Side-chain swaps in a nanobody designed against a Collinsella DUF1667 protein

The starting design was a nanobody (VHH) modelled against helices and loops of a DUF1667 domain-containing protein from Collinsella. All structures and outcomes described here were computed, and none was tested experimentally.

Target sequence: MSNCTVKDFYCTVCPSECHLTVTLDETGSVVSVAGNSCPRGERFGRQEATCPMRVLASTVRLEGAHTGEPLIPVRTREAIPLSLQAQAMDAIRKARVTAPVKMGDIVLANICDTGVDVVASCSAR

Starting nanobody: QLQLVESGGGLVQAGGSMRLSCAASRNIAIFEVGWHRQAPGKQRELVAKILFDNINYADSVKGRFTISRDNTKNTVYLQMNSLKVEDTAVYYCAAENLVRGEDYWGQGTQVTVSS

Modelled complex:
Amino acid sequence: MSNCTVKDFYCTVCPSECHLTVTLDETGSVVSVAGNSCPRGERFGRQEATCPMRVLASTVRLEGAHTGEPLIPVRTREAIPLSLQAQAMDAIRKARVTAPVKMGDIVLANICDTGVDVVASCSAR
Amino acid sequence: QLQLVESGGGLVQAGGSMRLSCAASRNIAIFEVGWHRQAPGKQRELVAKILFDNINYADSVKGRFTISRDNTKNTVYLQMNSLKVEDTAVYYCAAENLVRGEDYWGQGTQVTVSS
Repeated sequence: MSNCTVKDFYCTVCPSECHLTVTLDETGSVVSVAGNSCPRGERFGRQEATCPMRVLASTVRLEGAHTGEPLIPVRTREAIPLSLQAQAMDAIRKARVTAPVKMGDIVLANICDTGVDVVASCSAR
Repeated sequence: QLQLVESGGGLVQAGGSMRLSCAASRNIAIFEVGWHRQAPGKQRELVAKILFDNINYADSVKGRFTISRDNTKNTVYLQMNSLKVEDTAVYYCAAENLVRGEDYWGQGTQVTVSS
């Protein structure tokens, strides 16, 4: 009898919110996904159990703003692996941007070699 | 829009090796990229897939095939060693982004393994 880990999720790919049960072996490989109503749910369960992905939202230092505000909100343009959150935050803590900044401007390109840019979530003069 | 172009297929003798390439039109680091194959008269099956550090192989190819990714070239490779006649198929590259609900497929490349 192999040792398996079971994880439970609610699927977010459609309004049905299926309750997913994902079984993993001792190496972390997905053995099965149950409870999904469609193939997208099965794929969601596999991904969430092995490589959860999240949009990271934070702030970076802002220099030269007319209003004197010291920070501007930023976010990753796409979801990135949750396992990279600490590394991504380290890069964000070191980043600075100079006003003016427009919403969508790239603050950090290619965060953690993911191909995903960190962008400004608002504008600043 | 993401375009995938497979290359590297052809004729090879059993026991030989071949490397397939899947070139993407843009960065695919956040995509789960996989190789699938379809032999004549059979259903398409997953061969191997990769997303960051997560790699999975079909049992029929474990130990013989290796999937790898070079994000600086937007390319995913399938190194196929110890080829068998039953590996003969059209091999397709597919890229999936579940977060955005996107699936993309290449047109396929023929691999023929002769005895």

Residues are numbered sequentially along each chain, not by an antibody scheme. In CDR1, Asn27, Ala29 and Ile30 lay along the target loop from Thr114 to Val116. In CDR2, Leu51, Phe52 and Asn54 covered target Gln47, Thr50, Cys51 and Pro81, while Lys49 sat near the similarly charged target Arg46. In CDR3, Leu98 rested on a target helix, and Glu96 and Arg100 formed salt bridges with target Arg43 and Glu78, respectively. Each candidate was made from, and compared with, the current lead, meaning the best nanobody up to that point.

1. Leu98Gly removed a CDR3 side chain that lay against target Arg43, Phe44 and Gln47. The swap was predicted to boost binding, and the candidate became the current lead. The Gly98 backbone hydrogen-bonded to target Gln47, although Glu96 lost its salt bridge and Arg100 its packing against target Glu78. Glycine's flexibility may have let the backbone approach the helix closely enough to compensate.

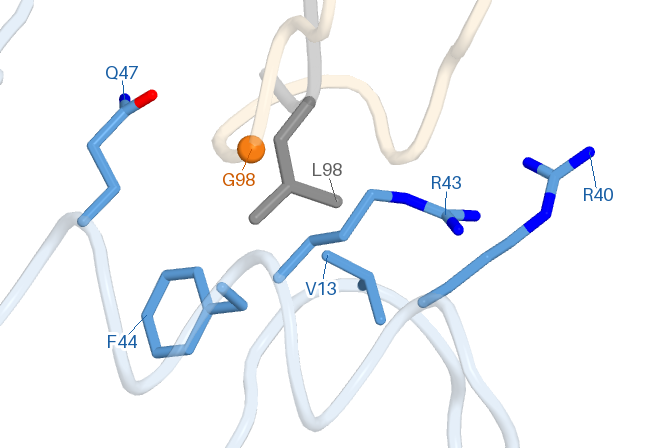
Leu98Gly beside target Arg43, Phe44 and Gln47, with the old side chain in gray, the new residue in orange and target residues in blue. Throughout, dashed lines are the polar contacts of just the one model drawn; the text follows the consensus of the predictions, so the two can differ.

2. Phe52Met replaced a CDR2 ring that, in the current lead, touched target Met53, Pro81 and Thr114. The calculation favored this swap, and it was carried forward. Met52 settled against target Cys51, Pro81 and Leu84, suggesting that a flexible chain suited this nonpolar patch better than a rigid ring. Elsewhere, binder Asn27 gained contact with target Thr114 and a hydrogen bond to the Asp113 backbone, while binder Asn56 lost a hydrogen bond to target Ser29.

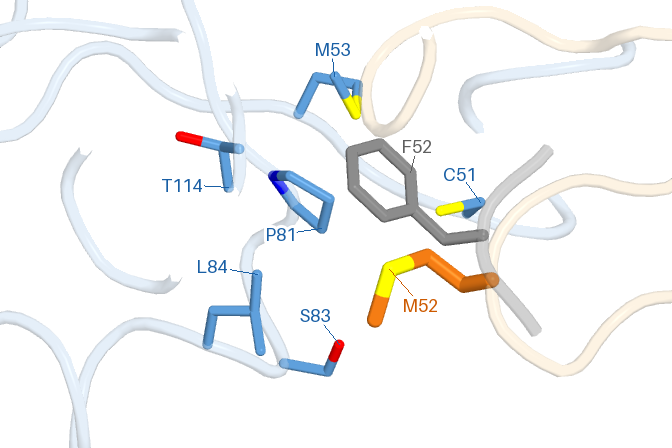
Phe52Met among target Cys51, Met53, Pro81, Leu84 and Thr114.

3. Leu51Ile moved the branch point of a CDR2 side chain resting on target Gln47 and Cys51. Predicted binding was essentially unchanged, and the current lead stayed. Ile51 reached the same residues, so either aliphatic shape appeared to fit.

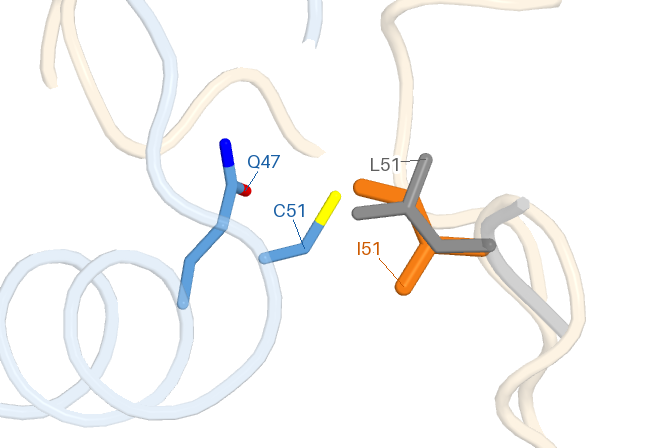
Leu51Ile beside target Gln47 and Cys51.

4. Asn27Met replaced the CDR1 amide that hydrogen-bonded to the backbone of target Asp113 and touched Thr114 and Gly115. It was expected to reduce affinity sharply and was dropped. Met27 kept only the contact with target Gly115. Its side chain cannot donate a hydrogen bond, which probably loosened the hold on this loop.

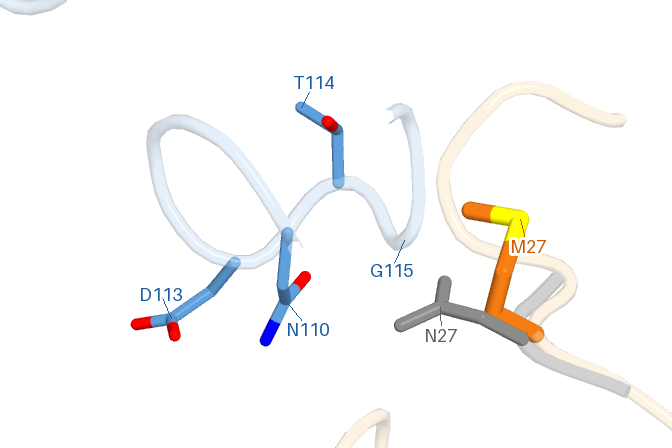
Asn27Met beside target Asp113, Thr114 and Gly115.

5. Asn56Glu + Gly98Leu + Val99Lys altered CDR2 and CDR3 together. Asn56 had grazed target Ser29, the Gly98 backbone had bonded to target Gln47, and Val99 had lain on target Met53 and Ala79. The combination was expected to enhance affinity and became the current lead. Leu98 again covered target Arg43, Phe44 and Gln47, now with a backbone hydrogen bond to Arg40. Glu56 just reached target Arg46, and Lys99 touched target Met53 despite the nearby positive charge of Arg54. Binder Glu96 regained its salt bridge, and binder Asn54 settled onto target Thr50. Fuller coverage of the helix may have helped, but no single swap could be credited.

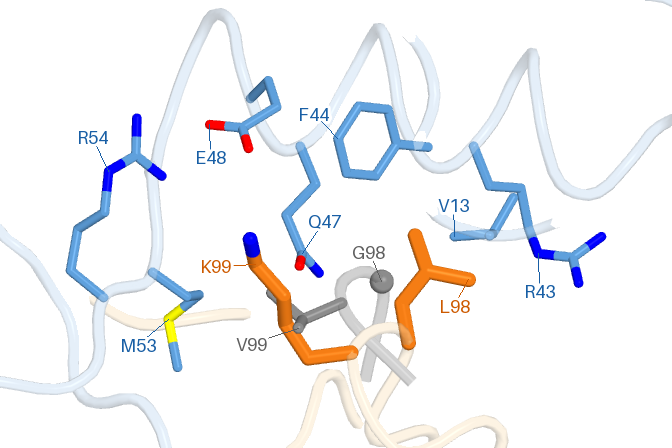
Val99Lys and Gly98Leu with target Arg43, Phe44, Gln47, Met53 and Arg54.

6. Asn27Leu put a nonpolar group of similar size in place of the amide that engaged target Asp113, Thr114 and Gly115. The calculation strongly disfavored it. Leu27 still touched target Thr114 and Gly115, and binder Ile30 gained contact with that threonine, but the bond to the Asp113 backbone was gone. As with methionine, the missing hydrogen bond was the likely cause.

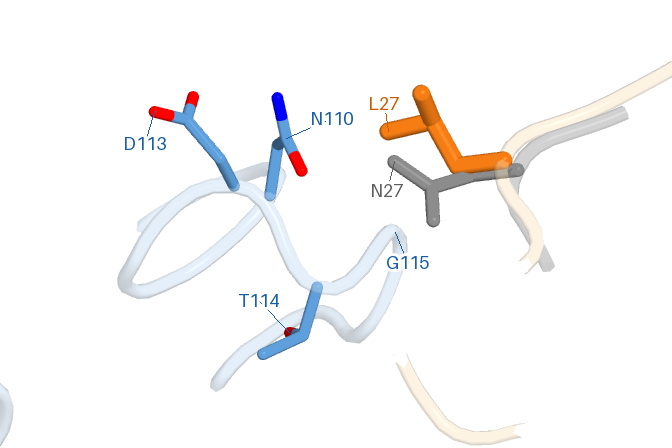
Asn27Leu alongside target Asp113, Thr114 and Gly115.

7. Ile30Phe + Leu98Gln + Lys99Met changed CDR1 and CDR3. Ile30 had nestled among target Met53, Glu78, Ile80 and Val116, Leu98 had covered the target helix from Arg40 to Gln47, and Lys99 had touched target Met53. This candidate was predicted to diminish binding greatly. It could not be placed reliably on the target, so its contacts were unknown. Crowding at position 30 and lost nonpolar surface at 98 were both plausible, but the effects could not be separated.

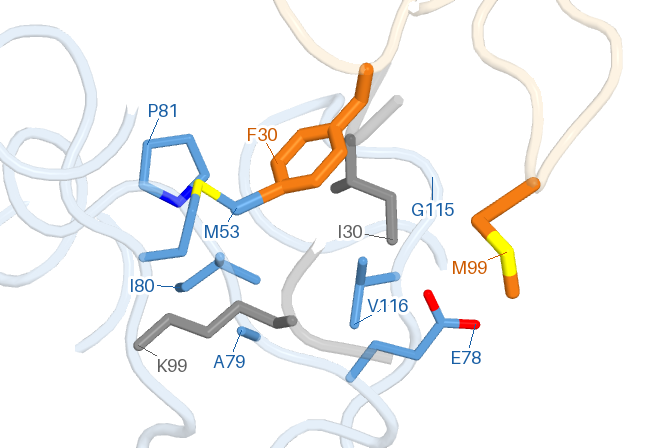
Ile30Phe and Lys99Met with target Met53, Glu78, Ile80 and Val116.

8. Ile30Tyr changed only the isoleucine lodged among target Met53, Glu78, Ile80 and Val116. Expected affinity fell steeply, and again no dependable binding position emerged. A space suited to a compact aliphatic group was probably too tight for an aromatic ring, an inference consistent with the preceding candidate.

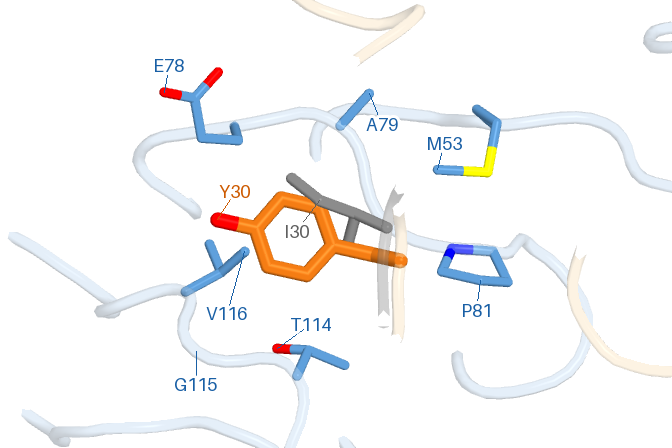
Ile30Tyr laid onto the earlier design's pose, near target Met53, Glu78 and Val116.

9. Asn97Asp gave a negative charge to a CDR3 residue that only brushed target Glu78. The swap was heavily disfavored by the calculation. Asp97 made no persistent target contact, Arg100 lost its packing against target Glu78, and Ile30 lost target Ile80 while gaining Thr114. A new salt bridge between binder Asp103 and target Arg43 did not compensate. Repulsion between Asp97 and target Glu78 may have displaced the loop.

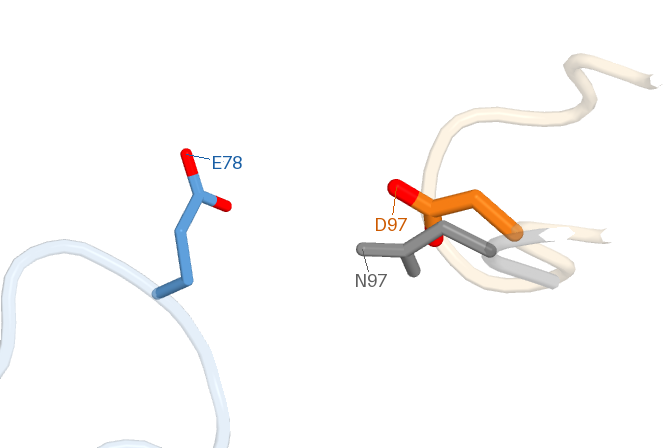
Asn97Asp near target Glu78.

10. Met52Leu introduced a branched side chain where methionine met target Cys51, Pro81 and Leu84. It was predicted to diminish binding, so methionine stayed. Leu52 retained target Cys51 and Pro81 but missed Leu84, presumably because it had less reach.

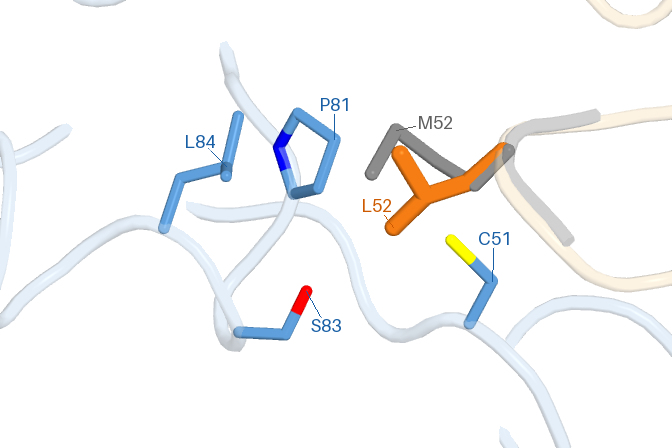
Met52Leu among target Cys51, Pro81 and Leu84.

11. Asn54His + Leu98Gln + Arg100Asn replaced the binder's hydrogen-bond partner for the target Thr50 backbone, its leucine on the target helix, and its salt-bridge partner for target Glu78. Together the swaps were expected to reduce affinity substantially. His54 touched target Thr50 without bonding, Gln98 kept only target Gln47, and Asn100 found no stable partner. Binder Asn27, Ile30 and Lys99 also lost packing, although Glu56 gained contact with target Ser29. The losses in CDR3 probably mattered, but this candidate could not apportion the cost.

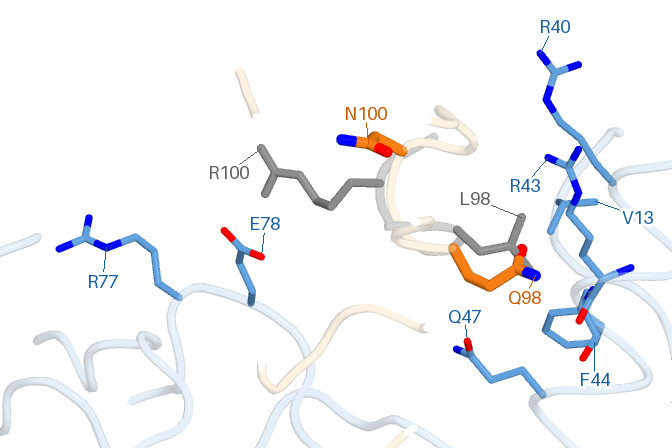
Leu98Gln and Arg100Asn with target Arg40, Arg43, Phe44, Gln47 and Glu78.

12. Arg100Gly removed the CDR3 side chain that lay against target Glu78 and paired with its charge. Predicted binding diminished markedly. Gly100 had no lasting contact, and Ile30 drew away from target Ile80, though Lys99 reached target Ala79. Loss of the salt bridge was the simplest explanation, perhaps compounded by a floppier loop.

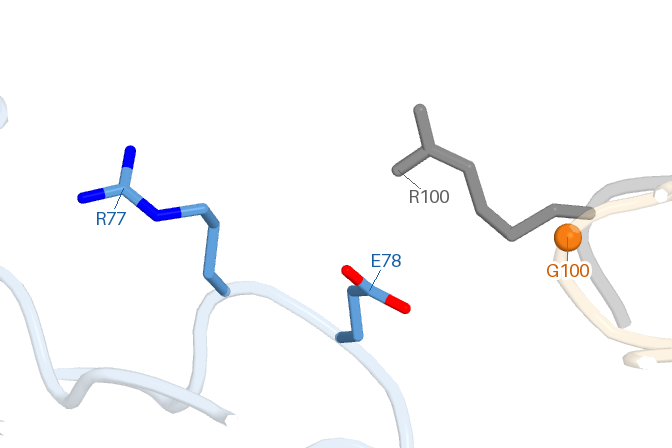
Arg100Gly beside target Arg77 and Glu78.

13. Glu32Ser shortened and neutralized a CDR1 residue at the fringe of target Gln47. The calculation was indifferent, and the swap was not kept. Ser32 made equally marginal contact, suggesting that the charge there contributed little.

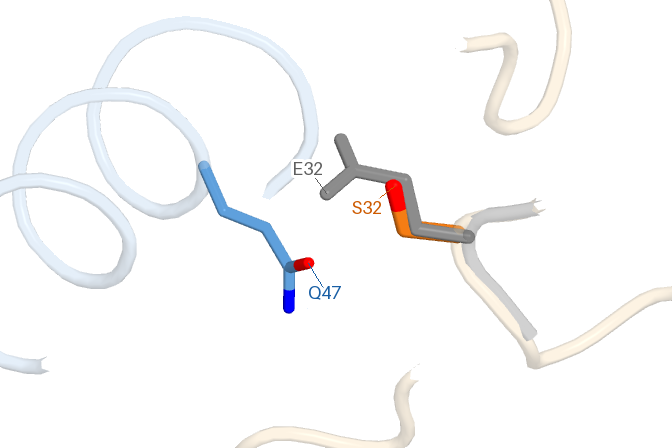
Glu32Ser near target Gln47.

14. Ala29Leu + Leu51Ile + Gly101Leu involved every CDR. Ala29 had touched target Thr114, Leu51 had rested on target Gln47 and Cys51, and Gly101 had skimmed target Arg40. Expected affinity remained about level, leaving the current lead in place. Leu29 added target Pro81, Ile51 kept the same partners, and Leu101 leaned on target Arg40, which lost its hydrogen bond to the binder's Leu98 backbone. The gains and the loss may have cancelled.

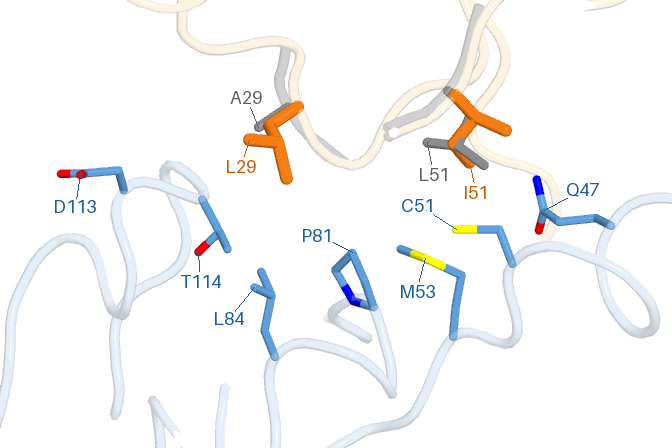
Leu51Ile and Ala29Leu with target Gln47, Cys51, Pro81 and Thr114.

15. Asn97Lys placed a positive charge where asparagine had lightly touched target Glu78. This candidate was disfavored by the calculation. Lys97 did form a salt bridge with that glutamate, but binder Ile30, Leu98 and Lys99 lost packing against target Ile80, Gln47 and Met53, respectively. Ile30 picked up target Thr114, and Lys99 bonded to the target Met53 backbone. The new charge pair apparently came at the expense of the surrounding fit.

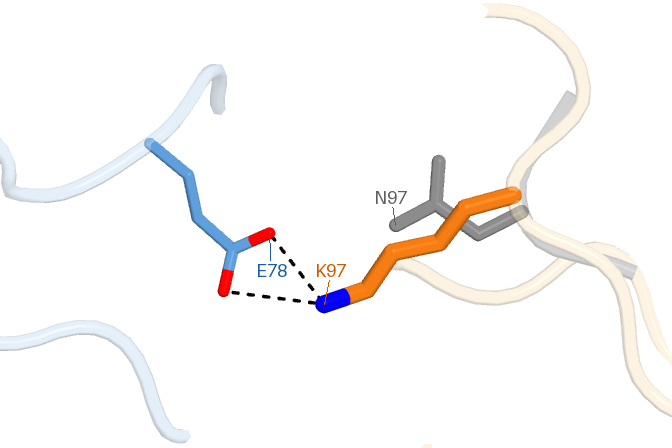
Asn97Lys beside target Glu78.

16. Glu32Tyr put an aromatic ring at the position that scarcely reached target Gln47. The swap was expected to reduce affinity and was set aside. Tyr32 made fuller contact with that glutamine, so the contacts did not explain the outcome.

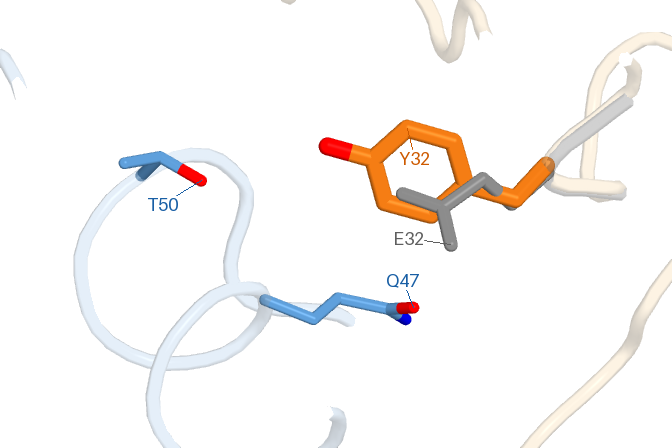
Glu32Tyr near target Gln47 and Thr50.

17. Leu98Lys introduced a charge where leucine covered target Arg43, Phe44 and Gln47 and bonded through its backbone to Arg40. Binding was predicted to diminish severely, and the nanobody's placement became uncertain. Because glycine had been accepted here, losing leucine alone seemed an insufficient explanation. Repulsion from target Arg40 and Arg43 was more likely.

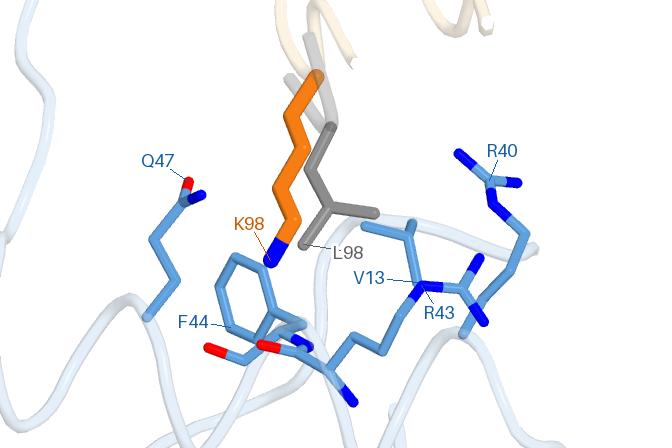
Leu98Lys laid onto the earlier design's pose, near target Arg40, Arg43, Phe44 and Gln47.

18. Asn54His replaced the CDR2 amide that touched target Thr50 and hydrogen-bonded to its backbone. Predicted affinity hardly moved, and asparagine was retained. His54 preserved the contact without the bond. That bond therefore seemed dispensable, and the cost in candidate 11 probably lay with the CDR3 swaps.

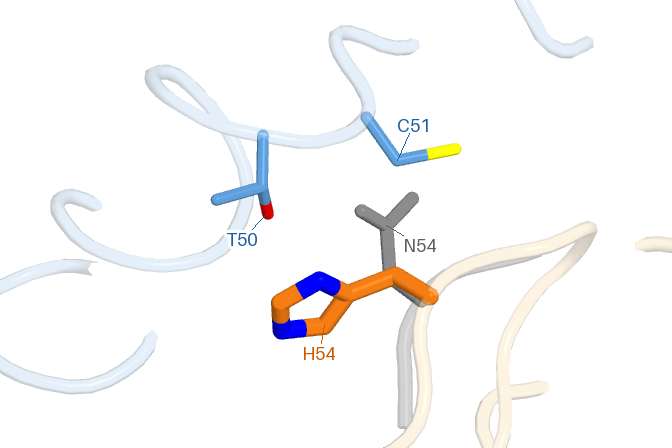
Asn54His beside target Thr50 and Cys51.

Candidate 5 was the best design overall. It differed from the start by Phe52Met + Asn56Glu + Val99Lys, position 98 having returned to leucine. The calculation favored it greatly over the starting design, with moderate confidence in the modelled interface.

Final nanobody: QLQLVESGGGLVQAGGSMRLSCAASRNIAIFEVGWHRQAPGKQRELVAKILMDNIEYADSVKGRFTISRDNTKNTVYLQMNSLKVEDTAVYYCAAENLKRGEDYWGQGTQVTVSS

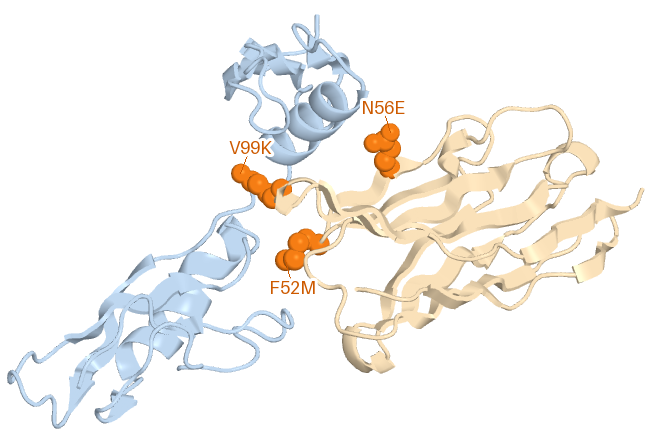
The whole final complex, with the target in pale blue, the binder in pale orange and the side chains that differ from the start as orange spheres.

The predictions favored a binder that engaged this target through all its CDRs. In CDR1, they called for asparagine at 27 to hydrogen-bond to the target Asp113 backbone, and a compact aliphatic residue at 30 to fit among target Met53, Ile80 and Val116. In CDR2, they preferred methionine at 52, long and flexible enough to reach target Leu84, and accepted leucine or isoleucine at 51 and asparagine or histidine at 54. In CDR3, they favored arginine at 100 opposite target Glu78 and neutral asparagine at 97. The best design also paired Glu96 with target Arg43 and laid Leu98 on the same helix, although glycine at 98 had been preferred in the starting background.

The predictions argued against nonpolar residues at binder position 27, aromatic rings at 30, tyrosine at 32, either charge at 97, lysine and possibly glutamine at 98, and removal of Arg100. Extra contact at the edge of the interface brought no predicted advantage over keeping these central interactions intact.